# Nanobody replacements against a thiamine-binding domain protein

A lone cysteine sat among glutamates, arginines, serines and aliphatic side chains on a mostly helical patch of the target, a thiamine-binding protein domain-containing protein from Hyphomicrobiales.

Target sequence: MRVSADLCIVPMGVGPSVSPYVREIKGIIESSGLTATMHPNGTNIEGELSEICALAERCEARLAELGVQRTFFTLIFSTRRDKDQSMADKLAAVS

Starting nanobody: DVQLQASGGGSVQAGGSLRLSCVASQNIEDAFFLGWYRQVPGSQRERVALIYSGEPEYAGSVEGRFTISRDNAKNSIYLQMNNLKPEDSAVYYCRALLPLWYWGQGTQVTVSS

Co-folded model of the target and the binder:
Amino acid sequence: MRVSADLCIVPMGVGPSVSPYVREIKGIIESSGLTATMHPNGTNIEGELSEICALAERCEARLAELGVQRTFFTLIFSTRRDKDQSMADKLAAVS
Amino acid sequence: DVQLQASGGGSVQAGGSLRLSCVASQNIEDAFFLGWYRQVPGSQRERVALIYSGEPEYAGSVEGRFTISRDNAKNSIYLQMNNLKPEDSAVYYCRALLPLWYWGQGTQVTVSS
């Protein structure tokens, strides 16, 4: 099932520099080839829900490998089974 | 760099069977995602079958006819395709999350009426 999701991953308790962790997460997202748009509160990702879930799980596992002990992690999406729509189609419909 | 080598495609009459194989150049035991996709010319690649967290998932059009499986000892992913139909004709690709996302090369499946 294809969805548009917002993924936010915040490493916690890692000191003042989060850049190395953000760089690692970006690499995993980019290697997916999924349509991804970064914004101030996270990354919007379009794709199969199972792909997005696997990507999210991989990102968490990578942060654990890098010694991150705590994360704030959200994955927000909606589903619609009565009509096939992309997020772009939904935004166009309400404009 | 990880390589995924897909094979086992070919021509078959409707109602026939094929088994696709995908061999990874590294261990797949810890893969976060393994799957098979297919593409007809002029269309996007579509999901056929996947293994992610628990039981396999299938596209509705192939459920009951196709079976995805894995053999960690051989670093291999399989797609058993039974009762093939002309609409199953496509280039089939394997995909994996290891530790980044990778695509295999395609293998052509042609099903004649």

All structures and outcomes here were computed, and none was confirmed by experiment. Nanobody numbering is sequential along the chain. Each variant was built on the best design so far, called the baseline, and every replacement was in the binder.

## Phe33→Val and Leu50→Val

The starting design had no reliable placement on the target, so neither Phe33 in CDR1 nor Leu50 in CDR2 had assignable contacts. The predicted verdict was an impaired binder. It also lacked a reliable placement, leaving the loss unexplained.

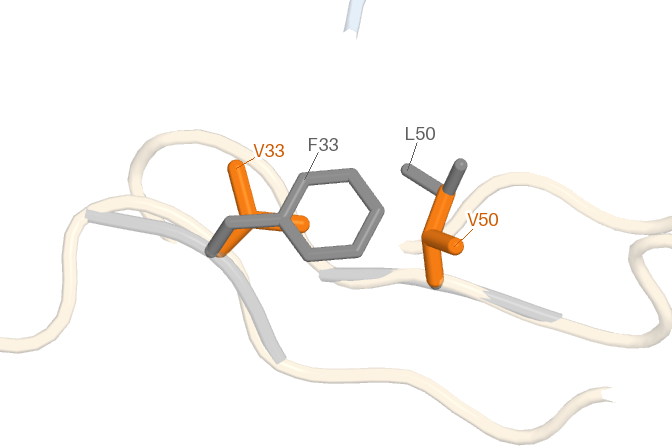
Phe33→Val and Leu50→Val, with the old binder laid onto the new pose, old side chains gray, new ones orange, and no target residue (otherwise blue) near enough to draw. Only one of the repeated predictions is pictured each time, with dashes for its possible hydrogen bonds; the text follows the consensus of the predictions, so the two can differ.

## Phe32→Tyr and Trp101→Phe

Consider a hydroxyl added in CDR1 and a smaller ring in CDR3, both at positions without known partners. Together they worsened predicted binding. The pose stayed uncertain, and neither could be blamed alone.

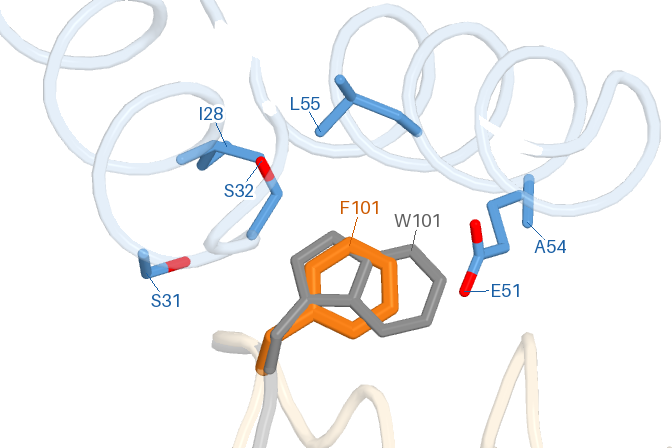
Trp101→Phe beside target Ile28, Ser31, Ser32 and Leu55.

## Pro56→Leu and Leu100→Glu

This pair removed a CDR2 proline and put a charge in CDR3, again with no established contacts. Against the baseline, it lowered predicted affinity. No dependable pose emerged, though position 100 may have preferred a nonpolar side chain.

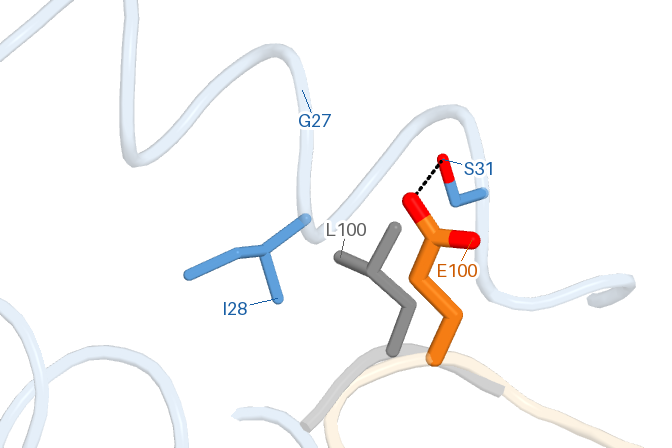
Leu100→Glu beside target Gly27, Ile28 and Ser31.

## Tyr52→Ser and Arg95→Lys

CDR2 lost a ring and CDR3 exchanged one positive residue for another, their original partners unknown. The computed verdict was a weaker binder. With the docking still unresolved, contacts offered no explanation.

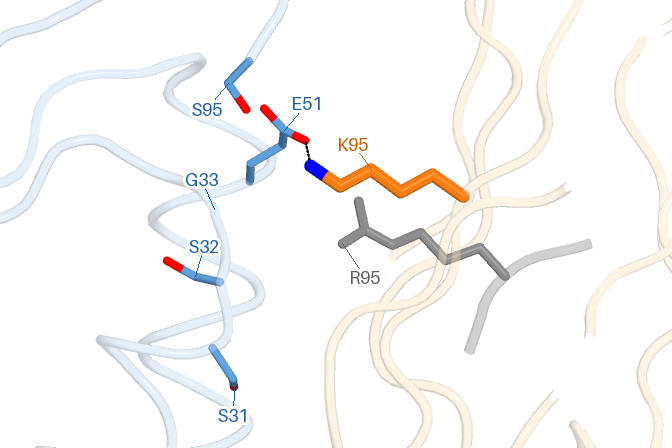
Binder Arg95→Lys beside target Ser31, Ser32, Gly33 and Glu51.

## Glu55→Asp and Trp101→Phe

Take a shorter acid in CDR2 and the smaller CDR3 ring again, with no starting contacts to consult. Modelled binding worsened, and the pose remained unsettled. Both Trp101→Phe variants had lost ground, hinting that the indole mattered, although neither isolated it.

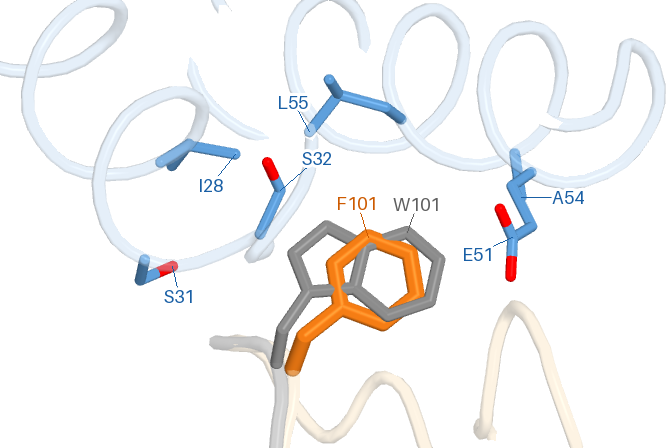
Trp101→Phe with target Ile28, Glu51, Ala54 and Leu55.

## Phe32→Trp and Leu50→Gln

Phe32 grew to a larger aromatic and Leu50 became polar, neither having had defined partners. Relative to the baseline, predicted affinity rose greatly, and both replacements were carried forward.

The nanobody now had a credible pose. Trp32 lay against target Glu57, Arg58 and Ala61, while Gln50 hydrogen-bonded to target Ser50. A broad indole plausibly suited the small alanine and the carbon stems of its charged neighbours, but the credit could not be divided between the replacements.

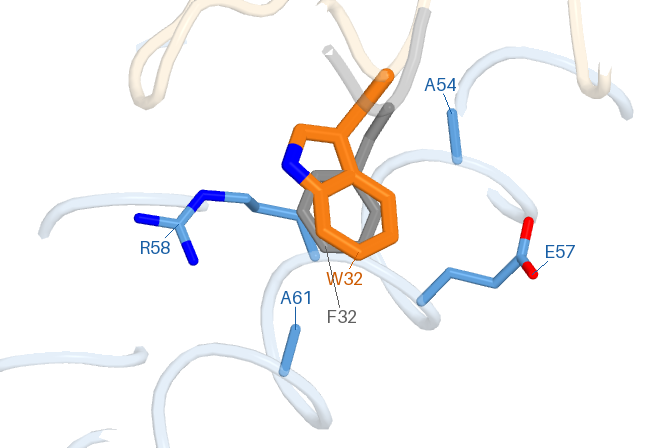
Phe32→Trp beside target Ala54, Glu57, Arg58 and Ala61.

## Phe33→Lys and Pro99→Leu

Phe33 had rested on target Ser50, Glu51 and Ala54, and the backbone of CDR3's Pro99 had hydrogen-bonded to target Arg58. The predicted verdict was a severely impaired binder, with no reliable pose. Lysine probably substituted poorly for a packed ring, even near a glutamate, though the leucine may have contributed.

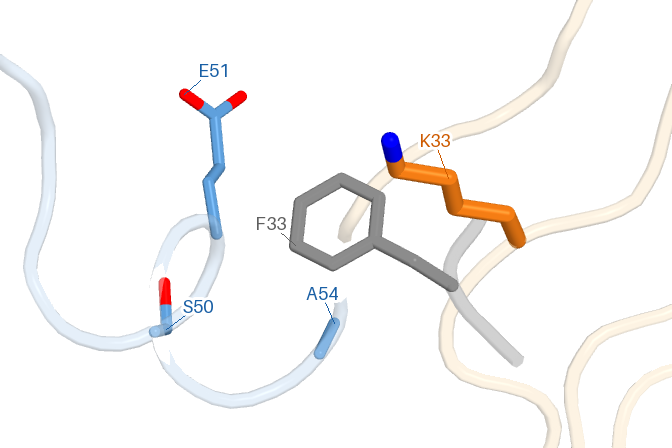
Phe33→Lys beside target Ser50, Glu51 and Ala54.

## Ser53→Gly and Arg95→Tyr

Consider CDR2's Ser53, which had grazed target Glu57, and Arg95, which had formed a salt bridge with target Glu51 and a hydrogen bond to the target's Ser32 backbone. Replacing both made predicted binding far worse and the placement uncertain. A bulky ring may have fitted badly at 95, or glycine may have loosened CDR2.

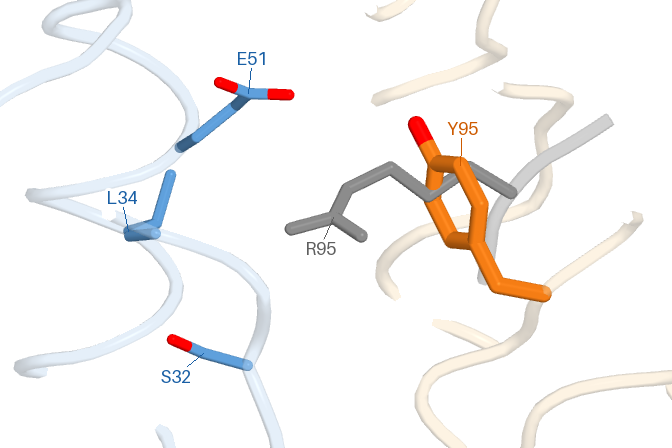
Arg95→Tyr beside target Ser32, Leu34 and Glu51.

## Ser53→Asp and Leu100→Tyr

Ser53 had been just within reach of target Glu57, while Leu100 had leaned on target Ile28 and Ser31. Computed affinity fell far below the baseline, and no trustworthy pose remained. Aspartate may have repelled that glutamate, and tyrosine's hydroxyl may have been unwelcome near the isoleucine.

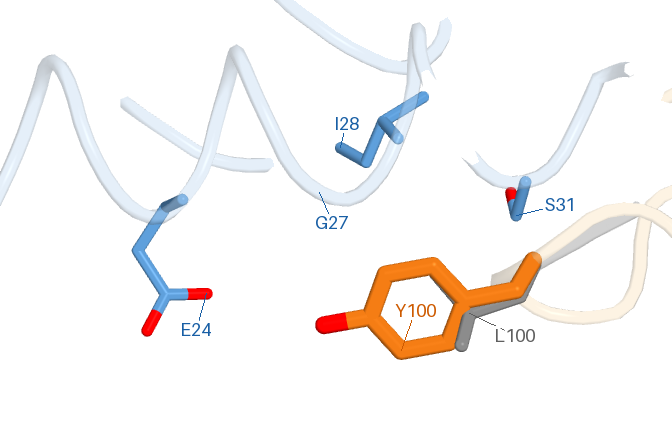
Leu100→Tyr beside target Glu24, Gly27, Ile28 and Ser31.

## Phe33→Lys and Leu97→Phe

Phe33 had covered target Ser50, Glu51 and Ala54, and CDR3's Leu97 had met target Ala54 and Arg58. The modelled verdict was a much weaker binder that could not be placed reliably. Lysine at 33 was again suspect, although a ring at 97 could also have crowded the shared alanine.

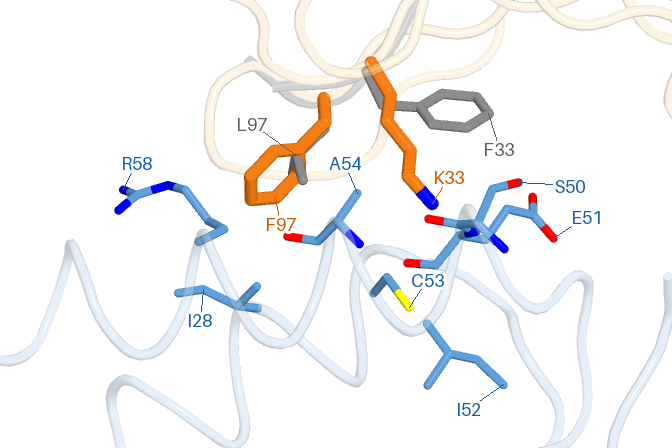
Leu97→Phe and Phe33→Lys, laid onto the earlier design's pose, near target Ser50, Glu51, Ala54 and Arg58.

## Gln50→Asn and Trp101→Lys

Take Gln50, hydrogen-bonded to target Ser50, and Trp101, nestled against target Ser31, Ser32, Glu51, Ala54 and Leu55 with its backbone bonded to that Ser31. These replacements sharply worsened predicted binding and left the pose undefined. Lysine probably could not cover the indole's partly nonpolar footprint, while the shorter amide's share was unclear.

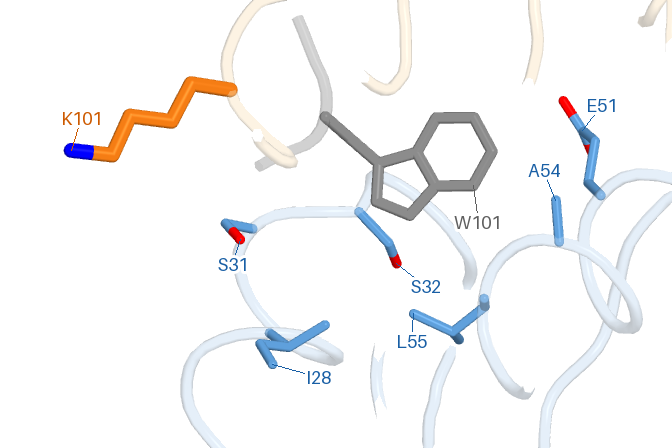
Trp101→Lys beside target Ser31, Ser32, Glu51, Ala54 and Leu55.

## Trp32→Asp and Trp101→Asn

Trp32 had contacted target Glu57, Arg58 and Ala61, and Trp101 had spanned the surface between target Ser31 and Leu55. Compared with the baseline, expected affinity dropped steeply. No convincing pose survived, plausibly because small polar groups could not replace two broad packing surfaces.

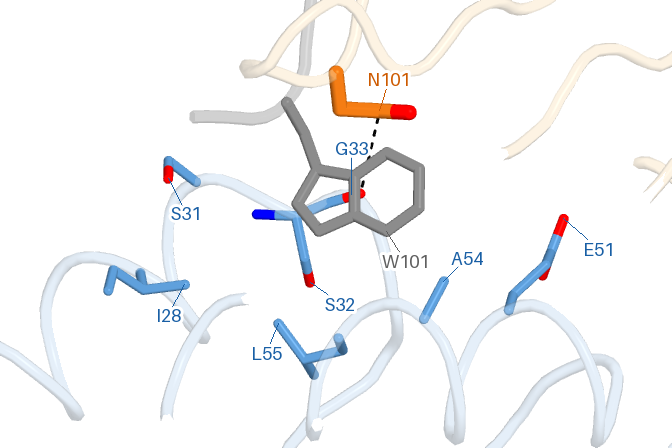
Trp101→Asn beside target Ile28, Ser31, Ser32 and Leu55.

## Pro99→Arg and Leu100→Phe

Pro99 had bonded through its backbone to target Arg58, and Leu100 had touched target Ile28 and Ser31. The predicted verdict was an improved binder, and both replacements entered the baseline.

Phe100 kept the leucine's contacts and added target Gly27, where the absence of a side chain can let a flat ring lie close to a helix. Arg99 retained the backbone bond but brought positive charge near target Arg58 and Arg62. Better packing may have outweighed that repulsion, though neither replacement was tested alone.

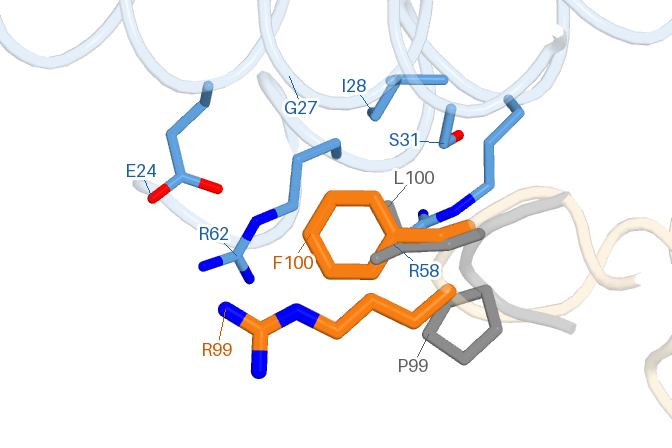
Leu100→Phe and Pro99→Arg with target Gly27, Ile28, Ser31, Arg58 and Arg62.

## Tyr52→Leu and Phe100→His

Consider Tyr52, which had lain against target Cys53, Ala54 and Glu57 and hydrogen-bonded to that glutamate, and Phe100, which had covered target Gly27, Ile28 and Ser31. Exchanging them greatly worsened modelled binding and left no dependable pose. Leucine lacked both ring and hydroxyl, and histidine was more polar than phenylalanine, so either could have been responsible.

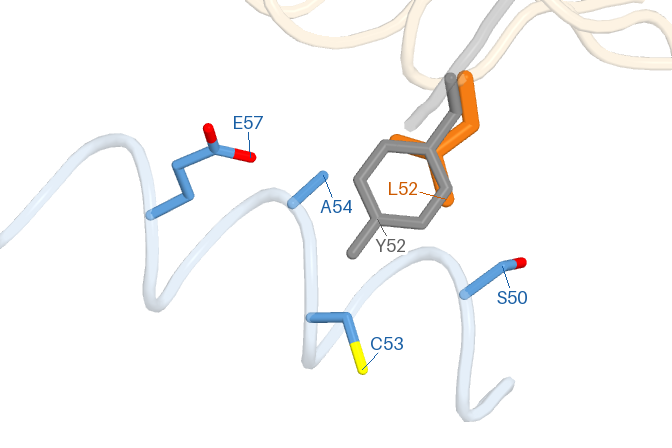
Tyr52→Leu beside target Ser50, Cys53, Ala54 and Glu57.

## Trp32→Met and Ser53→Asn

Trp32 had covered target Glu57, Arg58 and Ala61, whereas Ser53 had no persistent contact in this baseline. The pair lowered predicted affinity.

Met32 still reached target Glu57 and Arg58 but missed Ala61. Asn53 only brushed target Glu57, and binder Tyr52 stopped packing against it. Thinner coverage of this helix was a likely cause.

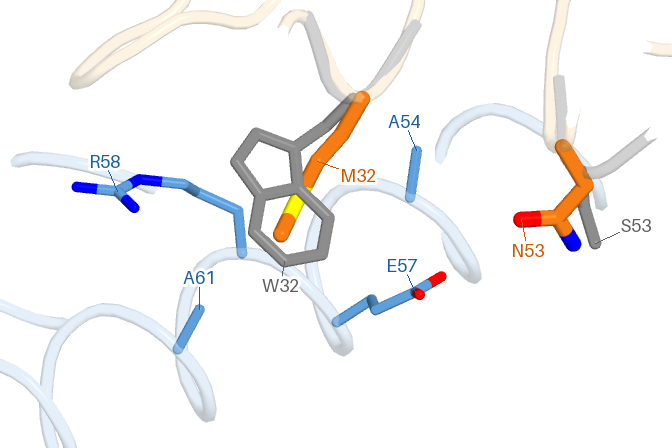
Trp32→Met and Ser53→Asn with target Ala54, Glu57, Arg58 and Ala61.

## Phe33→Val and Trp101→Pro

Both old rings had touched target Glu51 and Ala54, among other residues, and Trp101's backbone had bonded to target Ser31. The computed verdict was a greatly impaired binder of uncertain placement. Lost aromatic surface probably hurt, and proline, which has no backbone NH, may also have disrupted that bond.

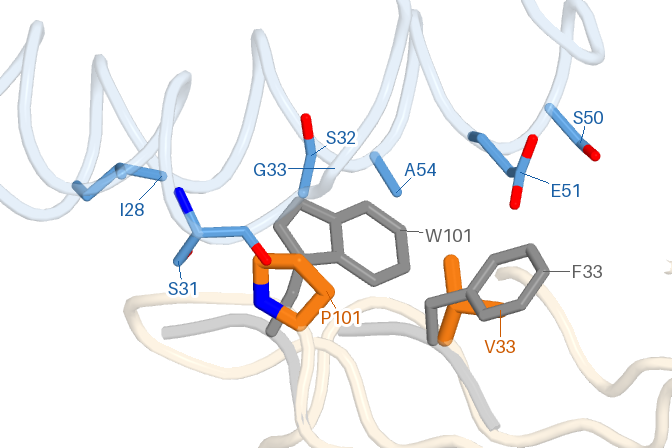
Trp101→Pro and Phe33→Val, laid onto the earlier design's pose, near target Ser31, Ser32, Glu51 and Ala54.

## Phe33→Leu and Tyr52→Glu

Take the rings flanking target Ala54: Phe33 had also met target Ser50 and Glu51, and Tyr52 had met target Cys53 and Glu57. Replacing them made expected binding much worse, with no clear pose. Besides reducing packing, the pair probably set an acid against an already acidic stretch.

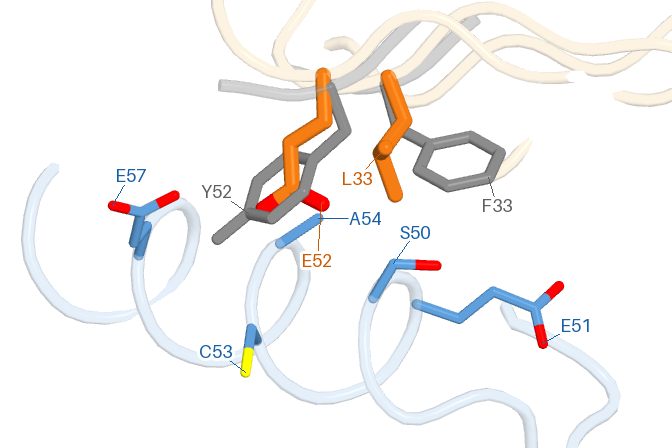
Tyr52→Glu and Phe33→Leu, laid onto the earlier design's pose, near target Glu51, Cys53, Ala54 and Glu57.

## Gln50→Leu and Arg95→Asn

Gln50 had hydrogen-bonded to target Ser50, and Arg95 had engaged the target's Glu51 and Ser32 backbone. Against the baseline, predicted affinity rose, and both replacements were kept.

The restored Leu50 packed against target Ser50, while Asn95 made no lasting contact. Binder Glu57 gained a hydrogen bond to target Ser50, binder Trp103 gained one to the target's Ser31 backbone, and Trp101 reached target Ile28. Packing was lost between Phe33 and target Ser50, Phe100 and target Ser31, and Trp101 and target Glu51. The interface seemed to have resettled enough to repay the missing salt bridge.

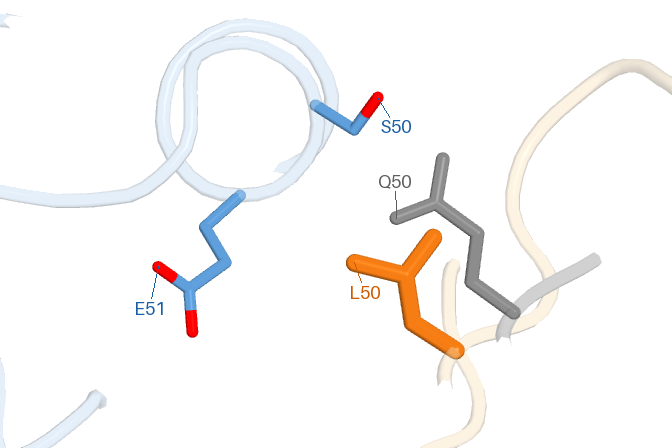
Binder Gln50→Leu beside target Ser50 and Glu51.

## The resulting design and what this target wants

That last variant was the best overall, predicted to bind far better than the start and with a confidently modelled interface. It carried Phe32→Trp, Arg95→Asn, Pro99→Arg and Leu100→Phe.

Final nanobody: DVQLQASGGGSVQAGGSLRLSCVASQNIEDAWFLGWYRQVPGSQRERVALIYSGEPEYAGSVEGRFTISRDNAKNSIYLQMNNLKPEDSAVYYCNALLRFWYWGQGTQVTVSS

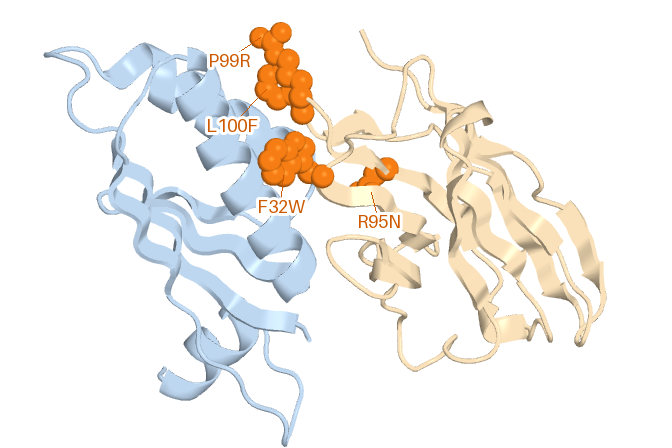
The whole final complex, with the target pale blue, the binder pale orange and side chains that differ from the start as orange spheres.

The predictions favored broad aromatic coverage of two target helices. On one, that meant binder Trp32 over target Glu57, Arg58 and Ala61, Phe33 over target Glu51 and Ala54, and Tyr52 over target Cys53 with a hydrogen bond to target Glu57. Binder Leu50 and Leu97 added aliphatic packing. On the other, Phe100 covered target Gly27 and Ile28, while Trp101 bridged both helices.

Polar contacts surrounded these rings. The binder backbone at 98 and 99 bonded to target Arg58, and framework Tyr37 and Arg47, never varied, engaged target Glu51 and Glu48 respectively. Neither glutamine at binder position 50 nor a salt bridge from 95 was required.

Because replacements came in pairs, individual preferences remained inferences. On balance, the predictions favored keeping large rings at binder positions 32, 33, 52 and 101, a nonpolar side chain at 100 and serine at 53. They argued against smaller or charged substitutes for those rings, aromatic bulk at 95 or 97, and new acids facing target Glu57.